One arginine stands out on the target, the RNA-binding protein KhpA from Candidatus Hydrogenedentes: it sits in a loop just before a strand, close to three light-chain residues of the starting antibody Fv. All structures and outcomes here are computed estimates, and none has been measured.

Target sequence: MIPAAELVDFVVRRLVHHEDELRLETVEEEDGGVIRLTMNQEDVGRVIGRNGRTIKALRTLVSTAAGGSEKAVRVEVAE

Starting antibody: VH: QVQLQQPGAELVKPGASVKLSCKASGYTANYYYYHWVKQRPGHGLEWIGEINLSDGETNYNEKIQKKATLTADKSSSTAFMQLSSLTSEDSAVYYCARNLFGSGFKVWGAGTTVTVSS VL: DILLTQSPAILSVSPGERVSFSCRASQSIGRELHWYQQRTNGSPRLLIKYASTLESGIPSRFSGSGSGTDFTLSINSVESEDIANYYCQQTEDYPLTFGSGTKLEIK

Predicted structure:
């Protein structure tokens, strides 16, 4: 099983232009986990994508990769 | 701290149009979505639509279609909503708010009170 | 359209009591549900995002729970400043929609 954080890191690194500024933080919450992304401001639009298509697809992949396991994991872009 | 600046009030006549503004103070992020929310006196919140400041992409609530047109000026970090063919049913407070896609609306303007009267 | 049904329309409680607000979605929205407070003559204020994540600056007496179709906002010890209307909102699908609201009153 590939950890959800590694999947997100793999995908997002192929979307951003400033890989060296990409930071991925895993935050545990009572009812699941959060993968929080911090990145160069120029890359935020690339990760979100037109009409949210890219970030929504990423969130779906993470949900699927978690396999319906015990806790939900979601993806956030840090503001 | 980012703020969304809206004019306080607009008094307009039936049949006219009004263009409401929402100016972000300071930071000019291009990838935020700016939302417009209607609230009639004594009523709840109704989402009108959104605009992405970076490319002008819009999504509208179909139940309110034809009434509102959303535009943006990227250079001034300002979102606009034009309301056309005004009637008394359009008298309301109109809020602007913003988020990153899919998130809650963290920043809200103080709202513009639109009064439509003869 | 995803309908958000809030119940009850009015909650009356005494100071210090625990109160819970219900929001039910007409179809599954995962955790794409957010809660707002609106005081009289004020703008909405984000309290909880993604069903359970407390927004920075919001008192810890507020909490949220739920997923899918049934969601709850809770205040574990109500204070007089909590008198307001409370709205849920979904961002799973267009159009974005708000619930009808629950008014909190203090006896």
């Amino acid at each position: 099983m590939i950890p959800a954080a590694e999947l997100v890191d793999f995908v997002v690194r192929r979307l951003v232009h400033h890989e060296d500024e990409l930071r991925l933080e895993t935050v545990e919450e009572e009812d699941g986990g959060v993968i929080r992304l911090t990145m160069n401001q120029e890359d935020v639009g690339r990760v979100i994508g037109r009409n949210g298509r890219t970030i929504k697809a990423l969130r779906t992949l993470v949900s699927t990769a978690a396999g319906g396991s015990e806790k939900a994991v979601r993806v956030e872009v840090a503001e | 701290q980012v703020q969304l600046q809206q004019p306080g009030a607009e008094l307009v006549k039936p049949g006219a149009s009004v263009k409401l503004s929402c100016k972000a103070s300071g930071y000019t992020a291009n990838y935020y979505y700016y939302h417009w929310v209607k609230q009639r006196p004594g009523h709840g919140l109704e989402w009108i639509g959104e605009i992405n400041l970076s490319d002008g992409e819009t999504n509208y609530n179909e139940k309110i279609q034809k009434k509102a047109t959303l535009t943006a000026d990227k250079s001034s970090s300002t979102a606009f909503m034009q309301l056309s063919s005004l009637t008394s049913e359009d008298s309301a407070v109109y809020y602007c708010a913003r988020n990153l896609f899919g998130s809650g609306f963290k920043v809200w303007g103080a709202g513009t009170t639109v009064t439509v009267s003869s | 359209d995803i309908l958000l049904t809030q119940s009850p329309a009015i909650l009356s409680v005494s100071p210090g009591e625990r109160v819970s607000f219900s929001c039910r979605a007409s179809q599954s929205i995962g955790r794409e549900l957010h809660w707002y407070q609106q005081r009289t003559n004020g703008s909405p204020r984000l309290l909880i995002k993604y069903a359970s994540t407390l927004e920075s600056g919001i008192p810890s007496r507020f909490s949220g729970s739920g997923s899918g179709t049934d969601f709850t906002l809770s205040i574990n010890s109500v204070e007089s400043e909590d008198i307001a209307n409370y709205y849920c909102q979904q961002t799973e699908d267009y159009p974005l929609t708000f619930g009808s609201g629950t008014k909190l009153e203090i006896k």

Residues marked heavy or light are the antibody's, and all others are the target's. Numbering runs sequentially along each chain. Each design modifies the best so far, the incumbent.

## Design 1

Q: With light Thr53 to Tyr, in CDR-L2, would the binder lose or gain grip?

A: Its predicted grip loosens. Threonine hydrogen-bonds to target Glu29 and Arg74. The variant has no reliable pose, leaving the cause unclear, and the starting design stays.

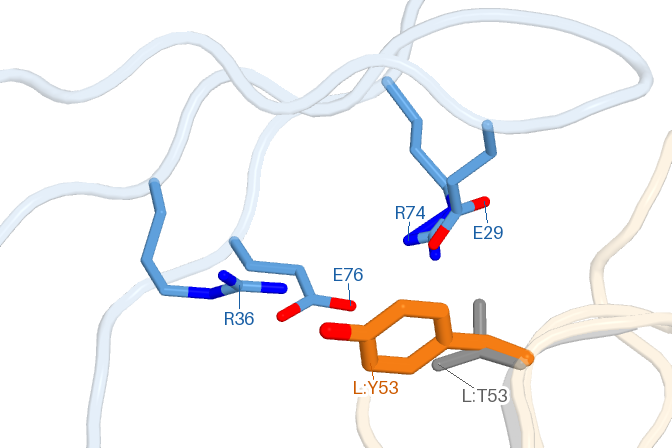
Light Thr53 to Tyr, overlaid on the earlier pose near Glu29 and Arg74, with the old side chain gray, the new orange and target residues blue. Dashes in these pictures mark polar contacts in a single prediction; the text follows the consensus of the predictions, so the two can differ.

## Design 2

Q: How would heavy Phe101 to Asn (CDR-H3) and light Thr53 to Trp change engagement?

A: They strengthen predicted engagement and are kept. The pose shifts. Phenylalanine lay against target Asn51, Gly52 and Ile55; asparagine hydrogen-bonds to the Val77 backbone and, through its own backbone, to Arg59. Tryptophan trades threonine's hydrogen bonds for packing on Arg59 and Arg74, plausible partners for a broad aromatic face.

Light Glu32 gains a salt bridge with Lys56 and heavy Tyr32 a hydrogen bond to Glu79, while light Arg31 loses its bridge to Asp31. Neither swap can claim the gain alone.

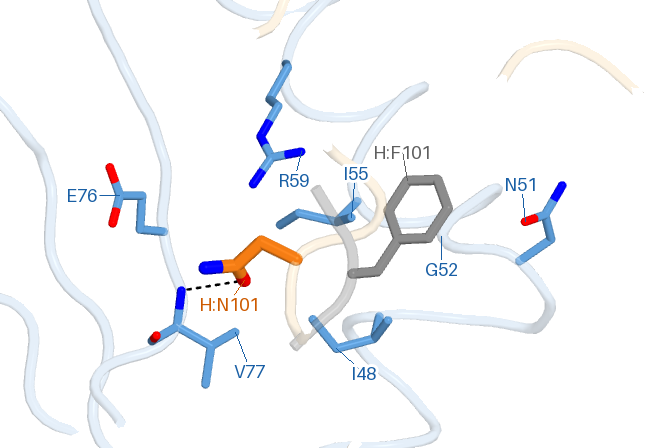
Heavy Phe101 to Asn, with target Asn51, Ile55, Arg59 and Val77.

## Design 3

Q: Is light Leu54 to Asp, in CDR-L2, worth making?

A: Not for binding; no change is expected, and leucine stays. It touches target Asp31 and makes backbone hydrogen bonds to Asp31 and Arg74. Aspartate puts a like charge beside Asp31, at surprisingly little cost.

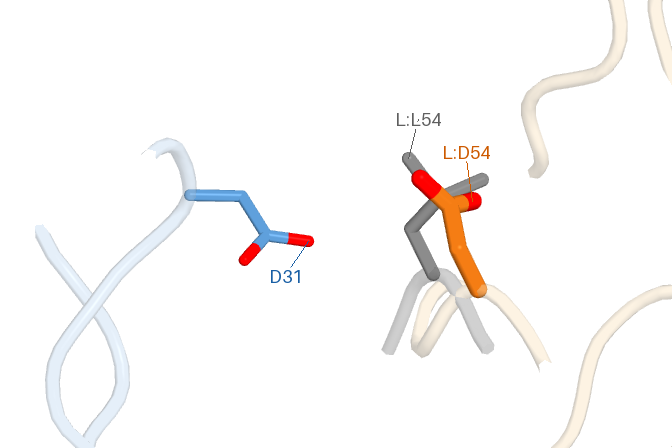
Light Leu54 to Asp, beside target Asp31.

## Design 4

Q: Would light Lys49 to Asn (framework) with light Tyr50 to Lys (CDR-L2) be preferred over the incumbent?

A: No, the incumbent is predicted to bind far better. Light Lys49 forms a salt bridge with target Glu76, and light Tyr50 grazes Lys56. No dependable pose emerges, but losing the bridge and adding a positive charge near Lys56 could both hurt.

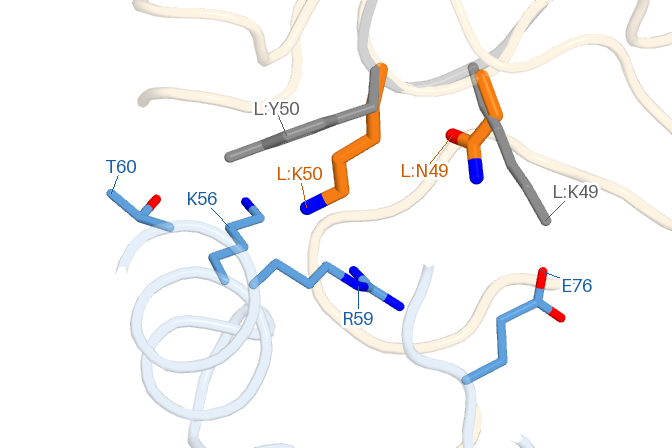
Light Lys49 to Asn and Tyr50 to Lys, overlaid on the earlier pose near target Lys56, Arg59 and Glu76.

## Design 5

Q: Heavy Tyr32 to Lys (CDR-H1) with heavy Asn101 to Ile: good idea or bad?

A: Bad; predicted binding drops sharply. Tyrosine packs against and hydrogen-bonds to target Glu79, while asparagine bonds to the Val77 backbone, which an isoleucine side chain cannot do. With the new pose uncertain, blame cannot be divided. Both are dropped.

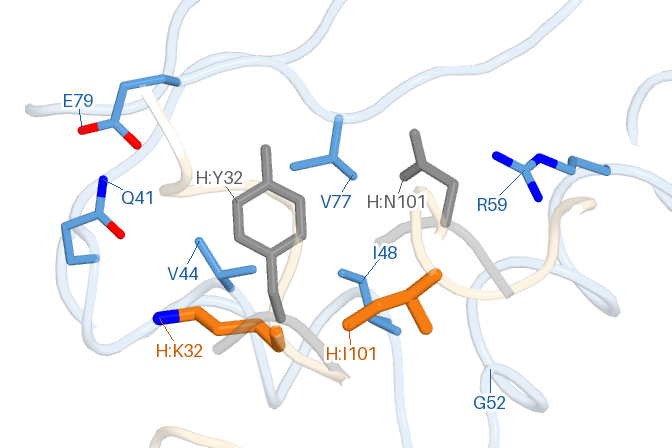
Heavy Tyr32 to Lys and Asn101 to Ile, with target Arg59, Val77 and Glu79.

## Design 6

Q: After heavy Leu100 to Met, in CDR-H3, does the antibody bind more or less avidly?

A: Apparently neither; computed binding looks unchanged, so leucine remains. It rests on target Ile48, Val77 and Glu79, and methionine exchanges Ile48 for Val44. This largely hydrophobic patch seems to accept either nonpolar side chain.

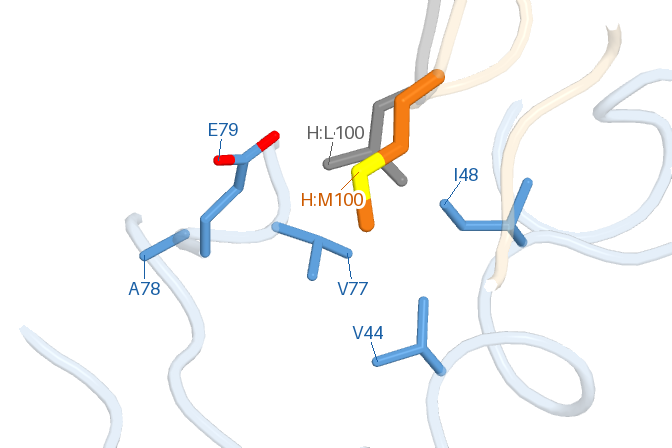
Heavy Leu100 to Met, among target Val44, Ile48, Val77 and Glu79.

## Design 7

Q: Would grip loosen or tighten with heavy Leu100 to Arg, light Arg31 to Asn (CDR-L1), light Trp53 to Asn and light Glu92 to Gly (CDR-L3)?

A: It loosens greatly in the prediction, and all four are discarded. No trustworthy pose results. Light Arg31 only brushed target Glu70, and light Glu92 had no lasting contact. Likelier culprits are a charge on the hydrophobic patch and the loss of tryptophan's packing on the arginines.

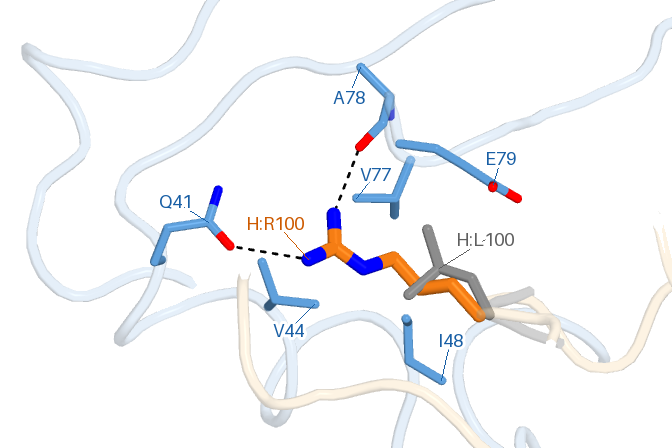
Heavy Leu100 to Arg, near target Val44, Ile48, Val77 and Glu79.

## Design 8

Q: What do light Glu32 to Asp (CDR-L1) and light Thr91 to Gly (CDR-L3) do to engagement?

A: They strengthen it in the model, making a new incumbent. The shorter acid keeps the salt bridge to target Lys56 but no longer packs on it. Glycine only skims Lys56, where threonine made a backbone hydrogen bond. These contacts do not explain the gain.

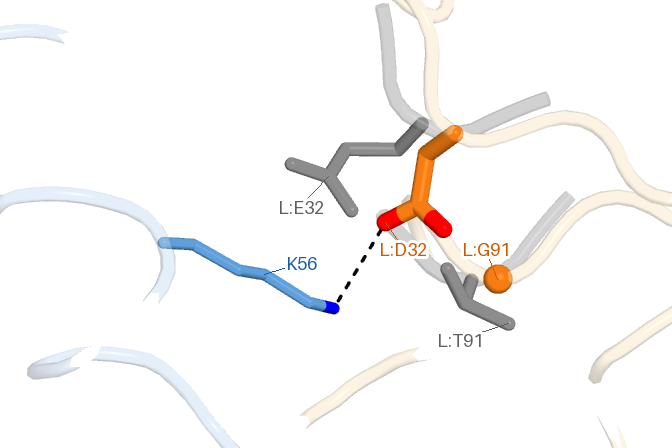
Light Glu32 to Asp and Thr91 to Gly, around target Lys56.

## Design 9

Q: Are heavy Ala29 to Asn (CDR-H1) and light Tyr50 to His worth it?

A: Probably not; binding is predicted to fall, and neither is kept. Heavy position 29 stays marginal, brushing target Val44 as well as Gln41. Histidine hydrogen-bonds to Arg59, where tyrosine packed, so the larger ring may suit that arginine better.

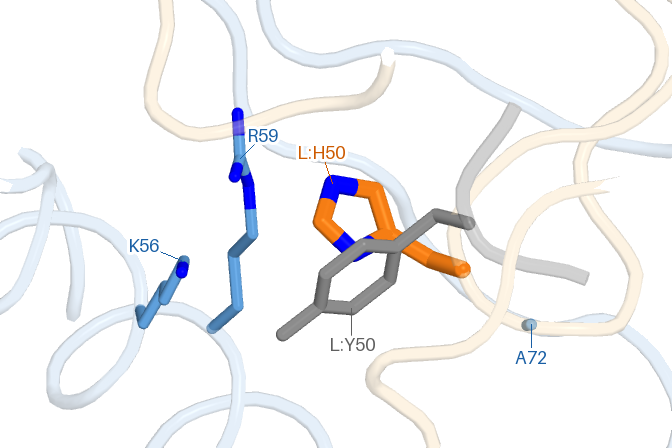
Light Tyr50 to His, with target Lys56, Arg59 and Ala72.

## Design 10

Q: Would light Ser52 to Arg (CDR-L2) with light Tyr94 to Val (CDR-L3) be preferred?

A: No, modelled binding strongly favors the incumbent. Serine grazes target Asp31; arginine grazes Asp31 and Glu70 without forming a salt bridge. Valine gives up tyrosine's hydrogen bond and packing with Asn51. The contacts alone hardly account for so large a fall.

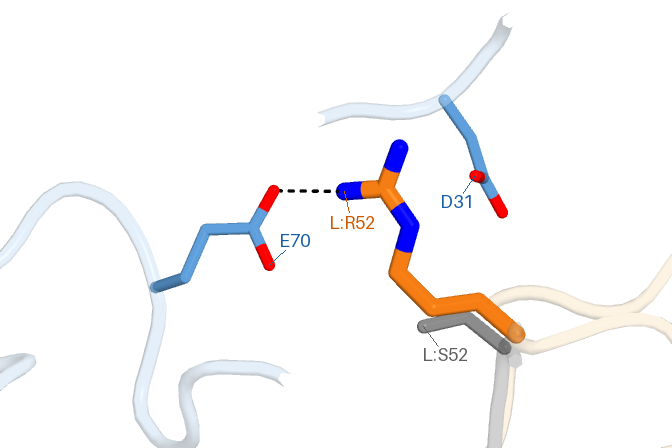
Light Ser52 to Arg, near target Asp31 and Glu70.

## Design 11

Q: Light Arg31 to Tyr: good idea or bad?

A: Good; predicted affinity rises, and this becomes the incumbent. Arginine packed only on target Ala72. Tyrosine lies against Lys71 and Ala72 and hydrogen-bonds to the Ser69 backbone, so a neutral ring with a hydroxyl appears to fit this loop. Nearby, light Tyr50 gains packing on Lys56, and light Ser52 on Lys71.

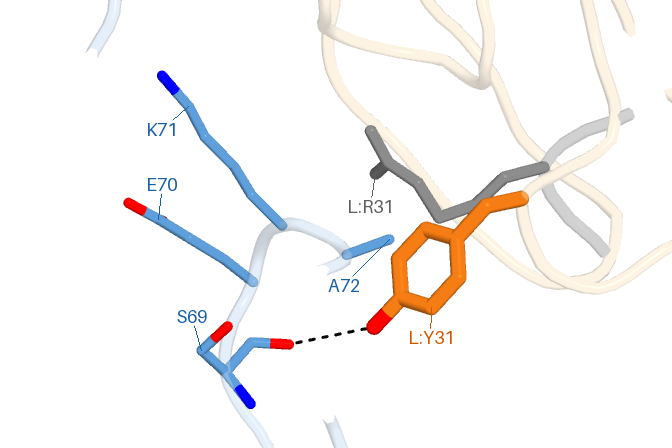
Light Arg31 to Tyr, against target Ser69, Lys71 and Ala72.

## Design 12

Q: After heavy Asn52 to Leu (CDR-H2), heavy Leu100 to Met, heavy Ser103 to Asp (CDR-H3) and light Tyr94 to Leu, is binding more or less avid?

A: More avid, the model suggests, and all four carry forward. Methionine adds target Val44 while retaining Ile48, Val77 and Glu79, and heavy Tyr31 gains packing on Gly49. Heavy Leu52 just reaches Arg50, where asparagine had no steady contact.

The other changes look unhelpful: aspartate sets a like charge near Glu76, which serine merely brushed, and light Leu94 loses the hydrogen bond to Asn51. That bond is evidently dispensable here. Methionine alone made no difference earlier, so credit belongs to the set.

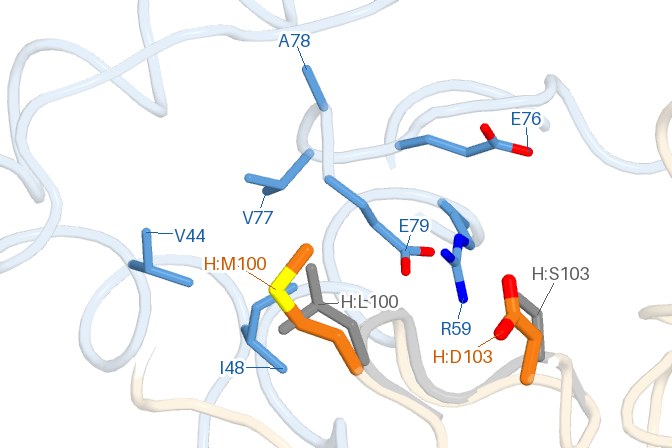
Heavy Leu100 to Met and Ser103 to Asp, with target Val44, Ile48, Glu76 and Val77.

## Design 13

Q: With heavy Asp55 to Thr (CDR-H2) and heavy Lys106 to Arg (CDR-H3), would the binder lose or gain grip?

A: Its predicted grip stays about the same, and the incumbent holds. Threonine forfeits a salt bridge with target Arg50. Arginine keeps lysine's bridge to Glu79 and adds packing, so the effects may cancel or both be small.

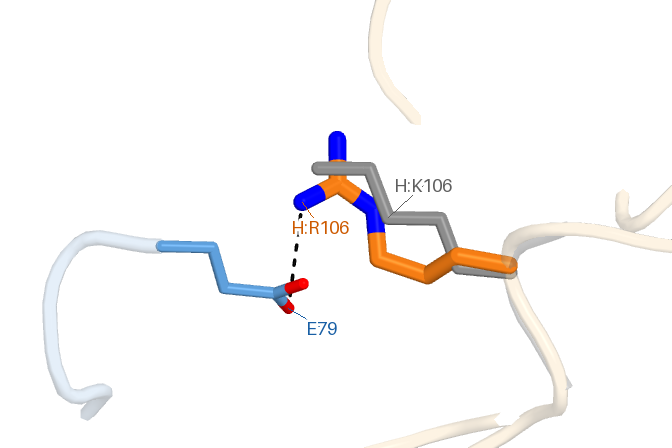
Heavy Lys106 to Arg, beside target Glu79.

## Design 14

Q: How would heavy Lys106 to Val and light Lys49 to Trp change engagement?

A: They greatly weaken computed engagement and are dropped. The salt bridges to target Glu79 and Glu76 both vanish: valine makes no stable contact, and tryptophan only skims Arg59, Arg74 and Glu76. Heavy Tyr31 also slips from Gly45, Ile48 and Gly49. These acids seem to need positive partners.

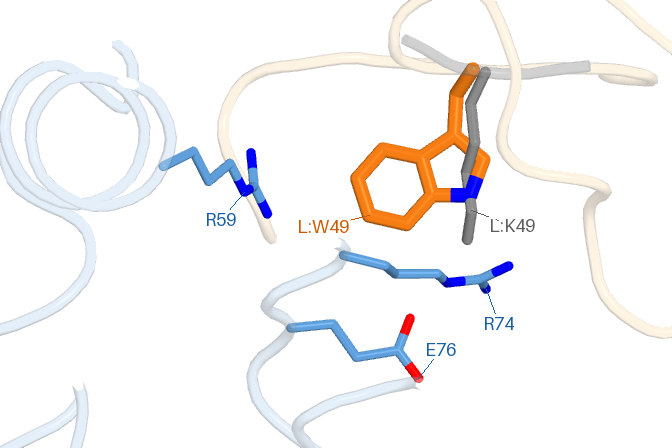
Light Lys49 to Trp, near target Arg59, Arg74 and Glu76.

## Design 15

Q: Is heavy Glu57 to Tyr (CDR-H2) with light Trp53 to Asp worth making?

A: Probably not; a steep fall in binding is predicted, so the incumbent stays. Tyrosine replaces a salt bridge to target Arg50 with packing. Aspartate bridges to Arg74 but sits near Asp31, and loses tryptophan's contacts with Arg59 and Ala72, including a hydrogen bond to the Ala72 backbone. Heavy Tyr31 also leaves Ile48 and Gly49. The new bridge apparently cannot repay these losses.

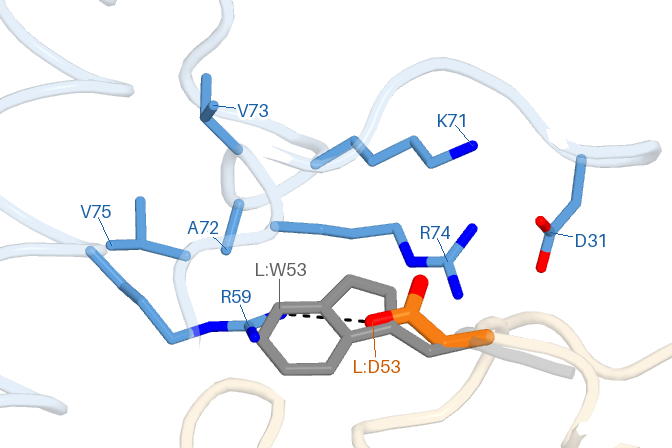
Light Trp53 to Asp, among target Asp31, Arg59, Ala72 and Arg74.

## Design 16

Q: Would heavy Tyr32 to Arg with heavy Leu52 to Ile be preferred?

A: No, the incumbent is expected to bind better. Arginine exchanges tyrosine's packing and hydrogen bond for a salt bridge with target Glu79, and isoleucine packs more fully on Arg50. However, heavy Tyr31 loses packing on Gly49, and heavy Glu50 its hydrogen bond to Asn51. Since heavy Lys106 already pairs with Glu79, another positive charge may add little.

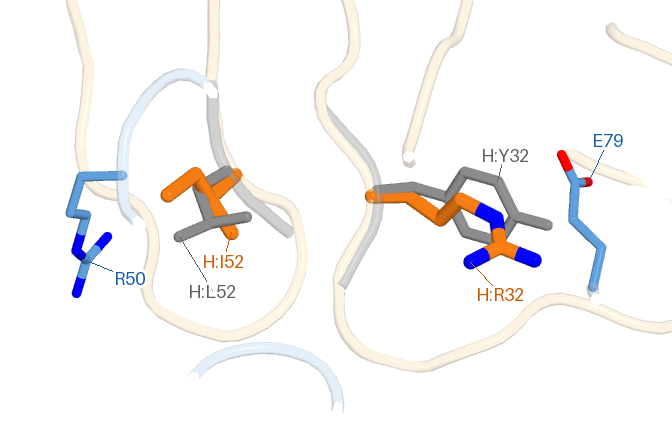
Heavy Tyr32 to Arg and Leu52 to Ile, with target Arg50 and Glu79.

## What the target wants

Design 12 is the best overall, with a confidently modelled interface and far better predicted binding than the start.

Final antibody: VH: QVQLQQPGAELVKPGASVKLSCKASGYTANYYYYHWVKQRPGHGLEWIGEILLSDGETNYNEKIQKKATLTADKSSSTAFMQLSSLTSEDSAVYYCARNMNGDGFKVWGAGTTVTVSS VL: DILLTQSPAILSVSPGERVSFSCRASQSIGYDLHWYQQRTNGSPRLLIKYASWLESGIPSRFSGSGSGTDFTLSINSVESEDIANYYCQQGEDLPLTFGSGTKLEIK

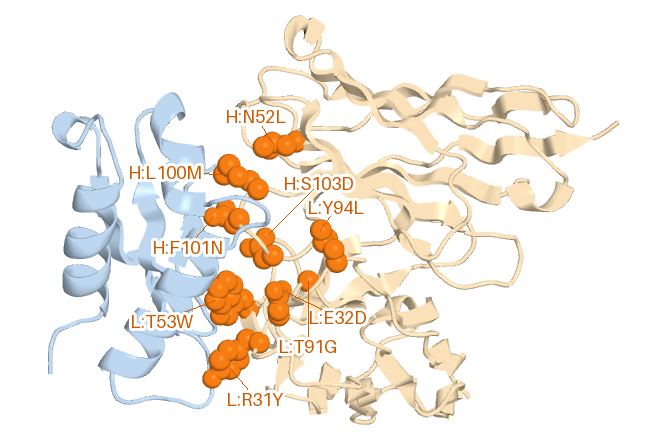
The final complex, with the target pale blue, the binder pale orange and side chains changed from the start as orange spheres.

The predictions favor aromatic side chains along the target's basic face: light Tyr31 at Lys71 and Ala72, light Tyr50 at Lys56 and Arg59, and light Trp53 at Arg59 and Arg74. The patch of Val44, Ile48 and Val77 suits methionine or leucine at heavy 100. Beside it, heavy Tyr31 covers Val44 through Gly49, heavy Asn101 bonds to the Val77 backbone, and heavy Tyr32 holds Glu79.

They also favor complementary charges: light Lys49 for Glu76, lysine or arginine at heavy 106 for Glu79, light Asp32 for Lys56, and heavy Glu57 for Arg50.

They argue against removing those lysines' charges, putting a charge at heavy 100, or trading the contacting aromatics for small polar or charged residues. Those warnings come from combined swaps, so each position's share remains uncertain.